The starting design was an 86-residue minibinder set against a putative Se/S carrier protein-like domain-containing protein from Syntrophomonadaceae. All structures and binding effects described here were computed, not measured at the bench.

Target sequence: MSKQLIKLDDYGLLTFSTTTQALKAEKVLHRSGAEYLVIPIPREISASCGLAVKTRLESLAAQRELLQNEQVRVEAAYHIRPQGKAWEVIPIE

Starting binder: SGSDDDEDKLMVFVLLSQYAGELFDDDEELDADAIVDRLMEFLGEDFPDAGEEIRKILKRMMRKSGVSPSKRMTARSLIDFVEEQV

Backbone model:
């Protein structure tokens, strides 16, 4: 588990339609040696299940592609960063 | 929403399993509330509803299995219990 990633406040987020898909994603990312964390869905995000994958923004595109190749469906992707005392949530196409 | 119970159990299992090694000593015994409190304190304020949801799900699992929610146990024992429910 990456302690630096836990505290990172400018990051990438992947969401999933079910907890089963989130778990499949975790297993794929773990096997690949990727740096990631499974976190609860942040309050600012509307998503179908209560788990998401937090990752470094620069790794998000590669992790999304890997998951797609392994037949894990990513529901949505976001760039999350601080904005004053709140969070900016930027959808990634 | 018949399979929501299975999704709930899996969510609790994944979150506890991912963070337990960082947050708890191997021989430290806590009740379920204390374990969830430490998890949510570590994760921070971005998840205001998650702690209550995890607590509710976990206590429901314990009641159905005849385990007192006030029972003190190691984080590993709690994770093993939750895994058996999944």
């Amino acid at each position: 588990m990456s302690k630096q990633l836990i505290k990172l406040d400018d990051y990438g987020l992947l969401t999933f339609s079910t907890t089963t898909q989130a778990l499949k994603a975790e297993k794929v990312l773990h096997r690949s040696g990727a740096e990631y964390l499974v976190i609860p869905i942040p309050r600012e995000i509307s998503a179908s299940c209560g788990l998401a994958v937090k990752t470094r923004l620069e790794s998000l595109a590669a992790q999304r592609e890997l998951l797609q190749n392994e037949q894990v469906r990513v529901e949505a992707a976001y760039h999350i960063r601080p904005q004053g005392k709140a969070w900016e949530v930027i959808p990634i196409e | 929403s018949g399979s929501d119970d299975d999704e709930d159990k899996l969510m609790v299992f994944v979150l506890l399993s991912q963070y337990a090694g960082e947050l708890f000593d191997d021989d430290e015994e806590l009740d379920a509330d204390a374990i969830v409190d430490r998890l949510m304190e570590f994760l921070g304020e971005d998840f205001p509803d998650a702690g209550e949801e995890i607590r509710k799900i976990l206590k429901r699992m314990m009641r159905k299995s005849g385990v007192s929610p006030s029972k003190r146990m190691t984080a590993r024992s709690l994770i093993d219990f939750v895994e058996e429910q999944v």

The binder's first helix made most of the contact. Its E7 hydrogen-bonded to target T19 and T20, while L10, M11, V14 and L15 covered a nonpolar surface including target L23, V38 and L51. Binder Q18 and Y19 bonded to the backbone of target V38, and E22 formed a salt bridge with target K3. From the second helix to the start of the third, the binder lay along target I39 to R43 and reached target I6 and W87.

Next to the starting design, the E7->P mutant was predicted to bind worse. Proline only grazed target T19, and the hydrogen bonds to T19 and T20 disappeared. Its ring has no polar group to stand in for the carboxylate, which probably contributed.

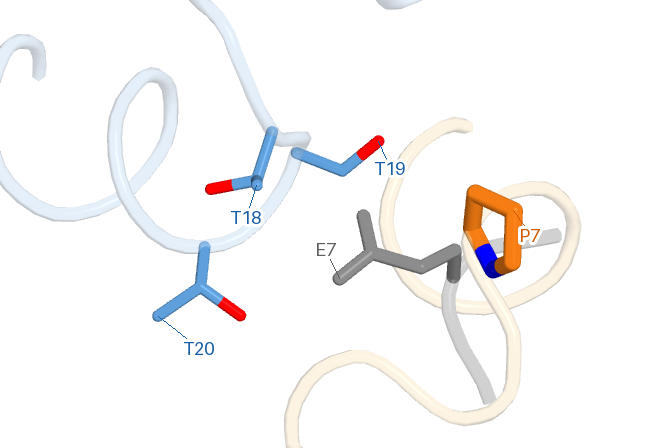
Binder replacement E7->P, with the old side chain gray, the new one orange, and target T18, T19 and T20 blue. Each close-up shows one of several predicted models, with close polar atoms joined by dashes; the text counts only contacts that most of the models share.

With E7->L/E22->I/D46->H on the binder, predicted affinity decreased relative to the parent, still the starting design. L7 touched target T19 without hydrogen bonding, and I22 traded the salt bridge to target K3 for contact with I6. H46 bonded to target Y11 and E44 instead of R43 and W87. The new contacts apparently did not repay the lost ones.

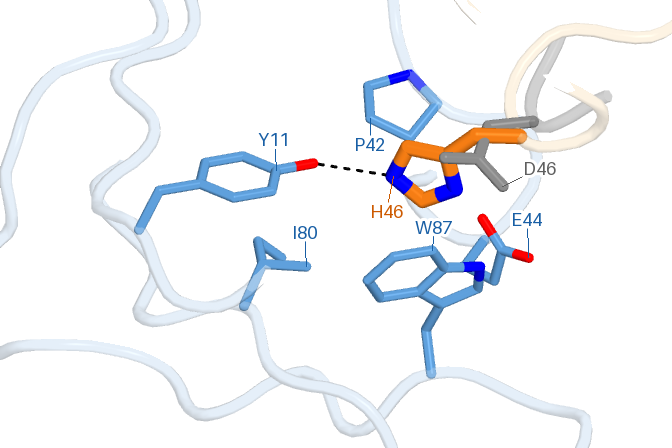
Binder D46->H among target Y11, P42, E44 and W87.

The E7->N/L15->I mutant fell far short of the parent in the prediction. It could not be placed reliably, leaving no new contacts to inspect. Asparagine may be too short to reproduce the bonds to target T19 and T20, and beta-branched isoleucine may fit poorly against target V38 to P40.

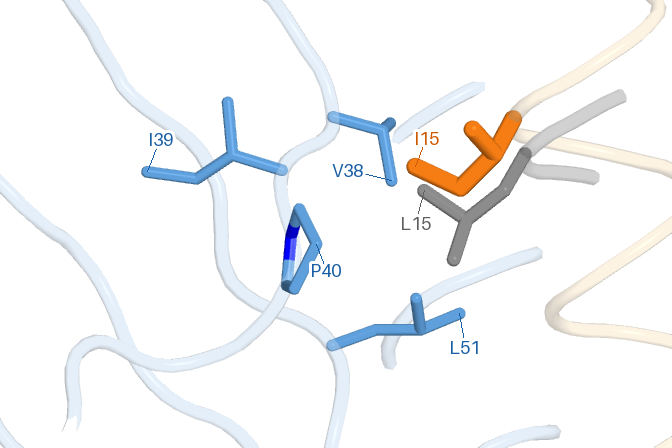
Binder L15->I beside target V38, I39, P40 and L51.

The modeled complex suggested that L10->A/F47->I loosened binding compared with the parent. A10 no longer reached target L23, and I47 kept only P40 of the target stretch from I39 to P42 that phenylalanine had covered. Binder E7 also lost its bonds to target T19. The smaller side chains probably buried too little surface.

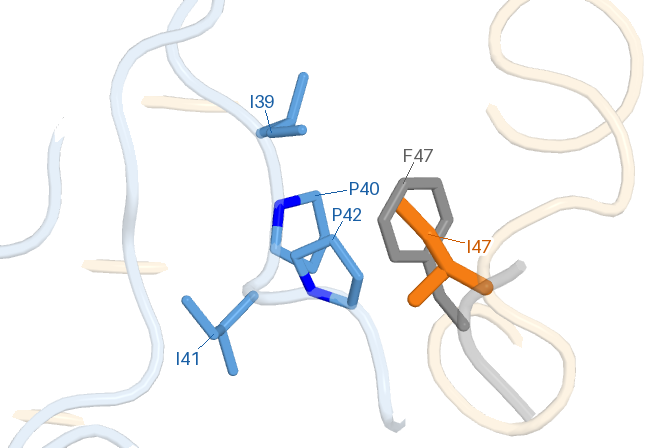
Binder F47->I beside target I39 through P42.

Set against the parent, the L10->F/E22->R/D49->N mutant was expected to bind far more weakly, and no dependable arrangement emerged. Arginine would put a positive charge near target K3, and phenylalanine might crowd target T19 and L23. Binder D49 had made no lasting contact, but the three effects could not be separated.

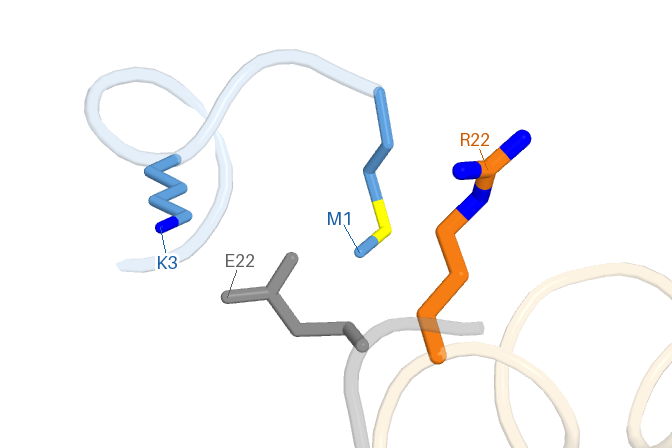
Binder E22->R, laid onto the parent's pose, near target M1 and K3.

Once D6->R/F47->Y was made, predicted recognition of the target improved, and this mutant became the parent. R6 brushed target T20, where aspartate had made no steady contact. Y47 preserved the packing along target I39 to P42, and binder F42 gained target M1. An aromatic ring seemed to suit that proline-rich stretch, and arginine may have eased repulsion within the binder's acidic N-terminus, though neither was tested alone.

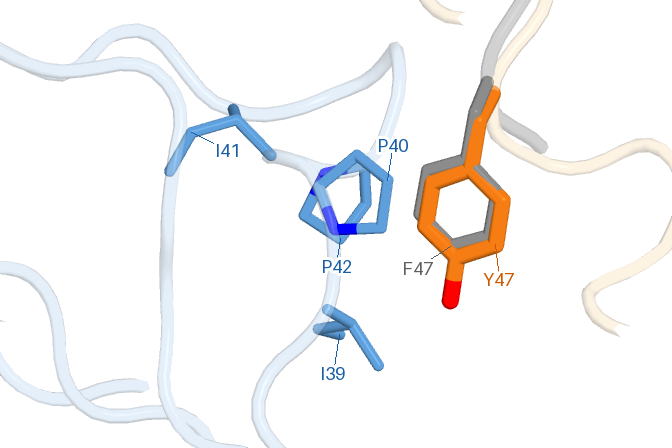
Binder F47->Y beside target I39, P40, I41 and P42.

Next to this parent, the E22->D/A50->D mutant was predicted to bind far worse, with no trustworthy placement. Binder A50 had rested on target P40, so aspartate would probably press a charge against a nonpolar ring. D22 kept its charge but had less reach toward target K3.

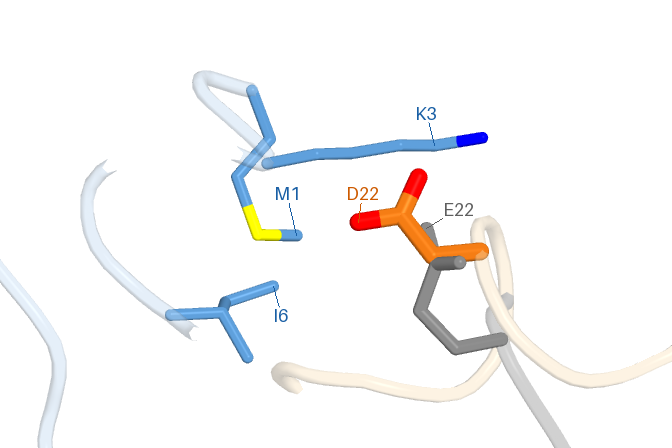
Binder E22->D near target M1, K3 and I6.

With V14->L/Q18->T, computed affinity dropped below the parent's. L14 added target L23 and E26 to valine's contacts with V38 and L51. T18, however, gave up the packing on target L37 and V38 and the backbone bond to V38, only skimming M1. Binder D46 also lost its backbone bond to target R43. These losses may have outweighed the extra packing.

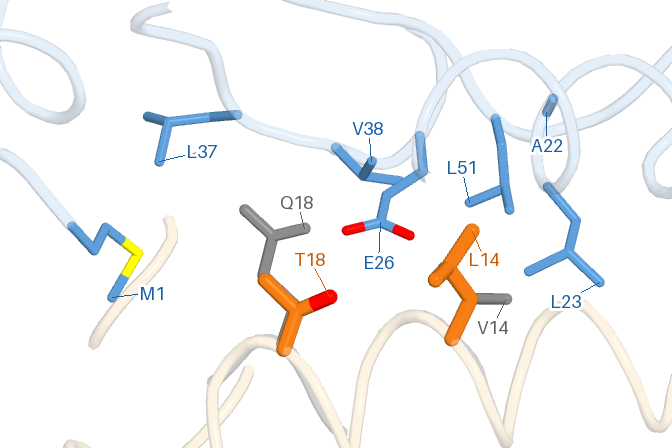
Binder V14->L/Q18->T among target L23, E26, L37, V38 and L51.

The V14->M/D46->L mutant underperformed the parent in the model. M14 extended its packing to target A22 and L23, but L46 lay on target W87 without aspartate's bonds to W87 and R43. Binder Y47 and P48 lost target I41 and R43, respectively, suggesting that the loop was less well seated.

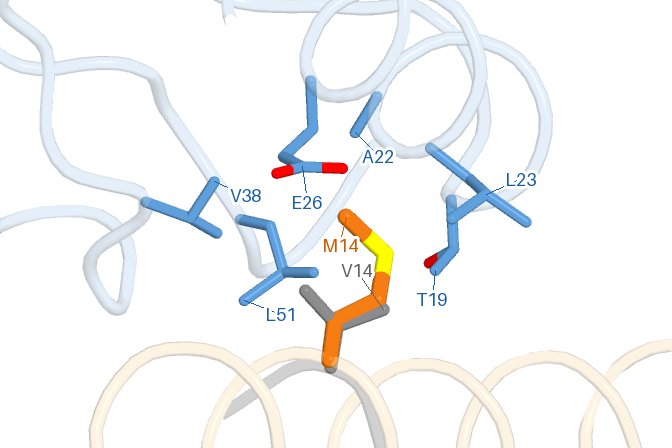
Binder V14->M among target A22, L23, V38 and L51.

Modeling suggested that E7->Q/F42->I greatly loosened binding relative to the parent. Q7 still hydrogen-bonded to target T19 and T20, even adding the T20 backbone, while I42 kept target I6 and lost M1. These small shifts did not explain so large a drop.

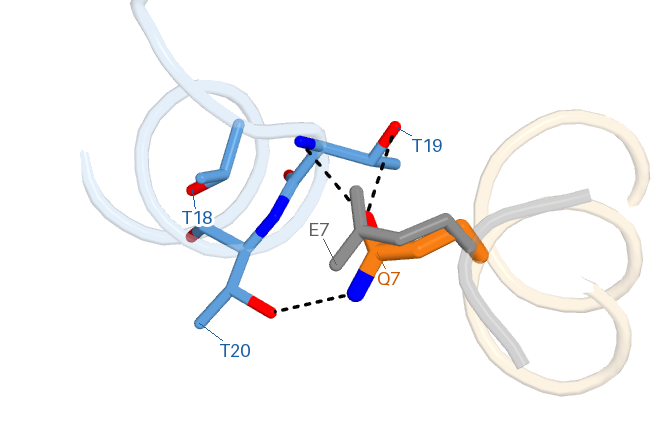
Binder E7->Q beside target T18, T19 and T20.

Compared with the parent, M11->E/D49->E/L58->F gave much weaker predicted binding. E11 stayed on target L51 but lost G50, and binder positions 49 and 58 had no steady target contact before or after. Binder Y19, E22 and F42 all left target M1, although R6 gained a bond to target T20. A carboxylate against nonpolar target L51 was a plausible cost, as was a disturbance of the binder's fold by F58.

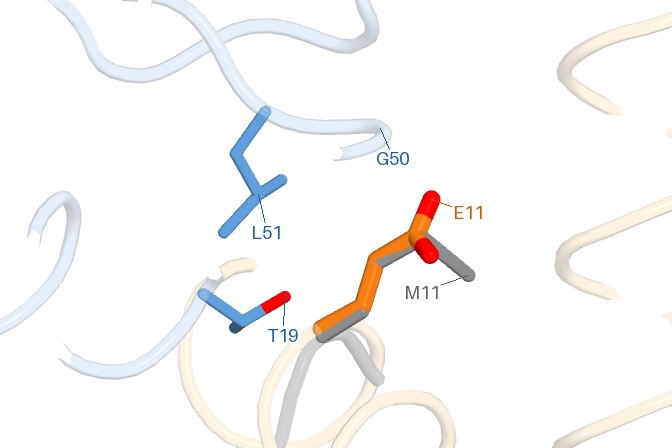
Binder M11->E near target T19, G50 and L51.

When Q18->T/Y19->H/F42->H was made, modeled recognition improved, and all three replacements were carried forward. T18 touched target E26 in place of glutamine's contacts with L37 and V38. H19 kept the bond to the target V38 backbone while shedding M1 and I6, and H42 retained target I6 but not M1. Elsewhere, binder V14 reached target L23, and D49 formed a salt bridge with target R43 as D46 lost its bond there. Threonine had also appeared in a weaker mutant, so either its effect depended on its neighbors or the histidines supplied the gain.

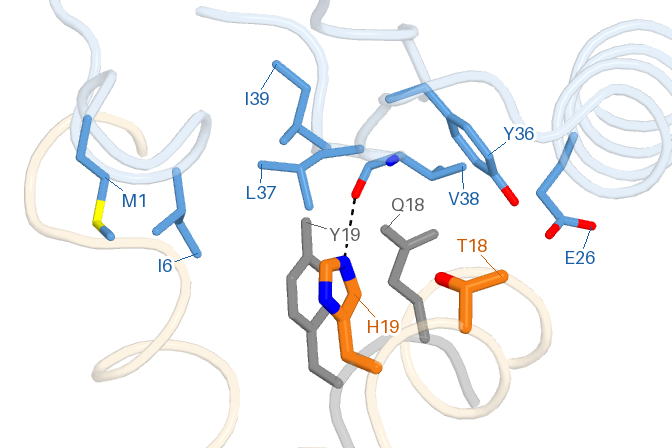
Binder Q18->T/Y19->H among target M1, I6, E26, L37 and V38.

Beside the updated parent, the L10->V/H19->W mutant was predicted to bind far worse, and its position on the target was uncertain. Tryptophan may have been too bulky to keep histidine's bond to target V38. Valine, shorter and less suited to a helix, may have weakened the packing on target T19 and T20.

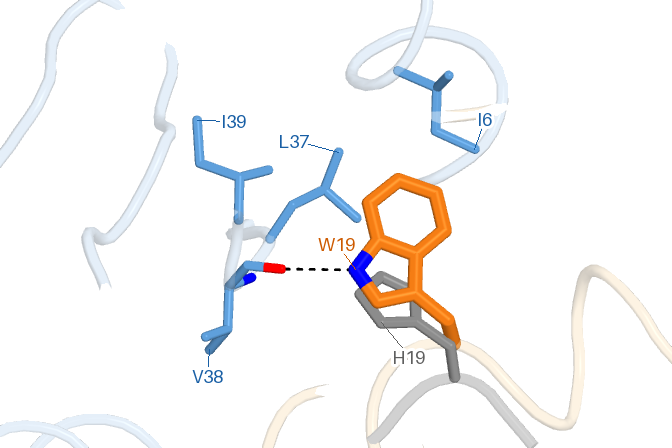
Binder H19->W near target I6, L37, V38 and I39.

With L15->V/P48->I/D49->S, expected affinity fell steeply from the parent's, and no convincing complex formed in the model. Binder L15 had spanned target V38, I39, P40 and L51, a reach valine probably lacked. The other replacements removed the proline that rested on target R43 and the acid that paired with it.

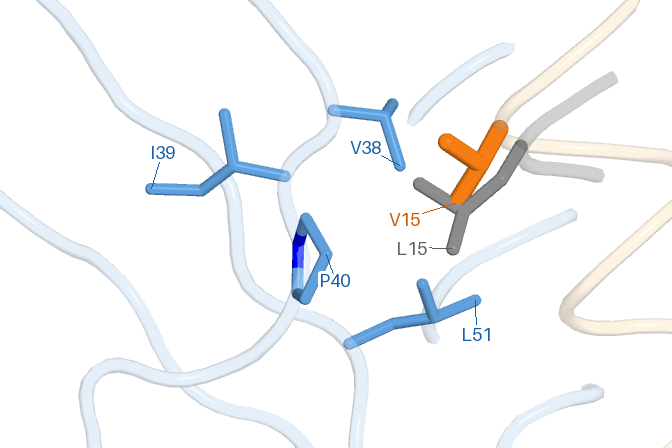
Binder L15->V beside target V38, I39, P40 and L51.

Assessed alone, V14->L outperformed the parent in the prediction and was kept. L14 lay against target L23 and L51, although valine's contact with target V38 and the salt bridge from binder D49 to target R43 were gone. The contacts offered no clear reason for the gain; leucine may have filled the space better or steadied the helix.

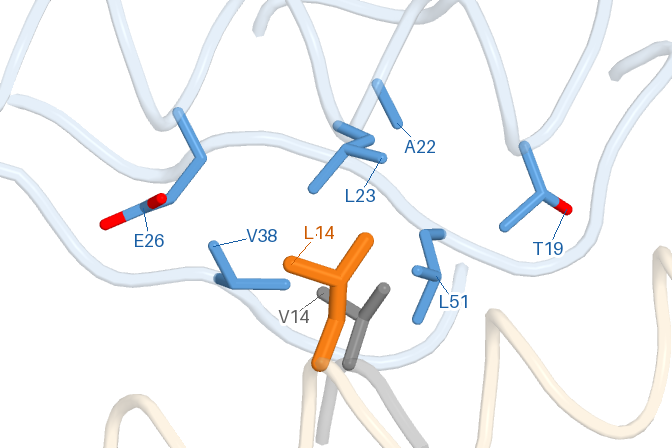
Binder V14->L among target L23, V38 and L51.

The modeled complex indicated that E7->D/L10->I/D49->E loosened binding versus the parent. D7 kept a bond to target T19 but lost the one to its backbone, plausibly for lack of reach. I10 added target L23 to its contact with T19, and position 49 stayed without a steady partner.

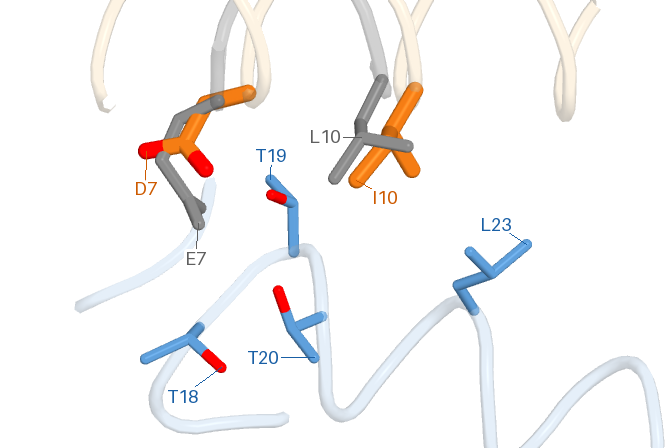
Binder E7->D/L10->I beside target T18, T19, T20 and L23.

The best design carried D6->R/V14->L/Q18->T/Y19->H/F42->H/F47->Y and was predicted to bind far better than the start, with a confidently modeled interface.

Final binder: SGSDDREDKLMVFLLLSTHAGELFDDDEELDADAIVDRLMEHLGEDYPDAGEEIRKILKRMMRKSGVSPSKRMTARSLIDFVEEQV

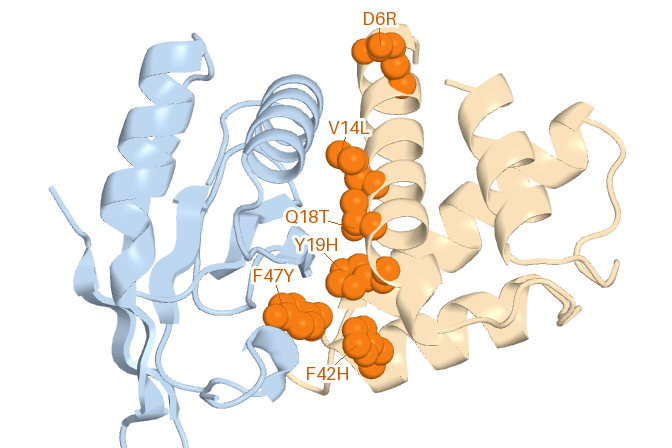
The final complex, with the target pale blue, the binder pale orange and side chains that differ from the start as orange spheres.

Overall, the predictions favored a nonpolar first-helix face, with binder L10, M11, L14 and L15 lying over target T19, L23, V38 to P40 and L51. Leucine at 14 was the only gain traced to a single replacement. Hydrogen bonds flanked this face: binder R6 to target T20, E7 to target T19, and H19 to the target V38 backbone. The favored design also had a small threonine at 18 against target E26 and V38, and histidine at 42 on target I6. Around target P40, it used binder L43, an aromatic ring at 47 and a small nonpolar residue at 50, with D46 beside target W87.

The predictions disfavored every mutant that replaced binder E7, L10, L15, E22 or D46, as well as those with an acid at 11 or 50, tryptophan at 19 or isoleucine at 47. Apart from E7->P, those replacements all came in combinations, so each is a reason for caution rather than a firm exclusion.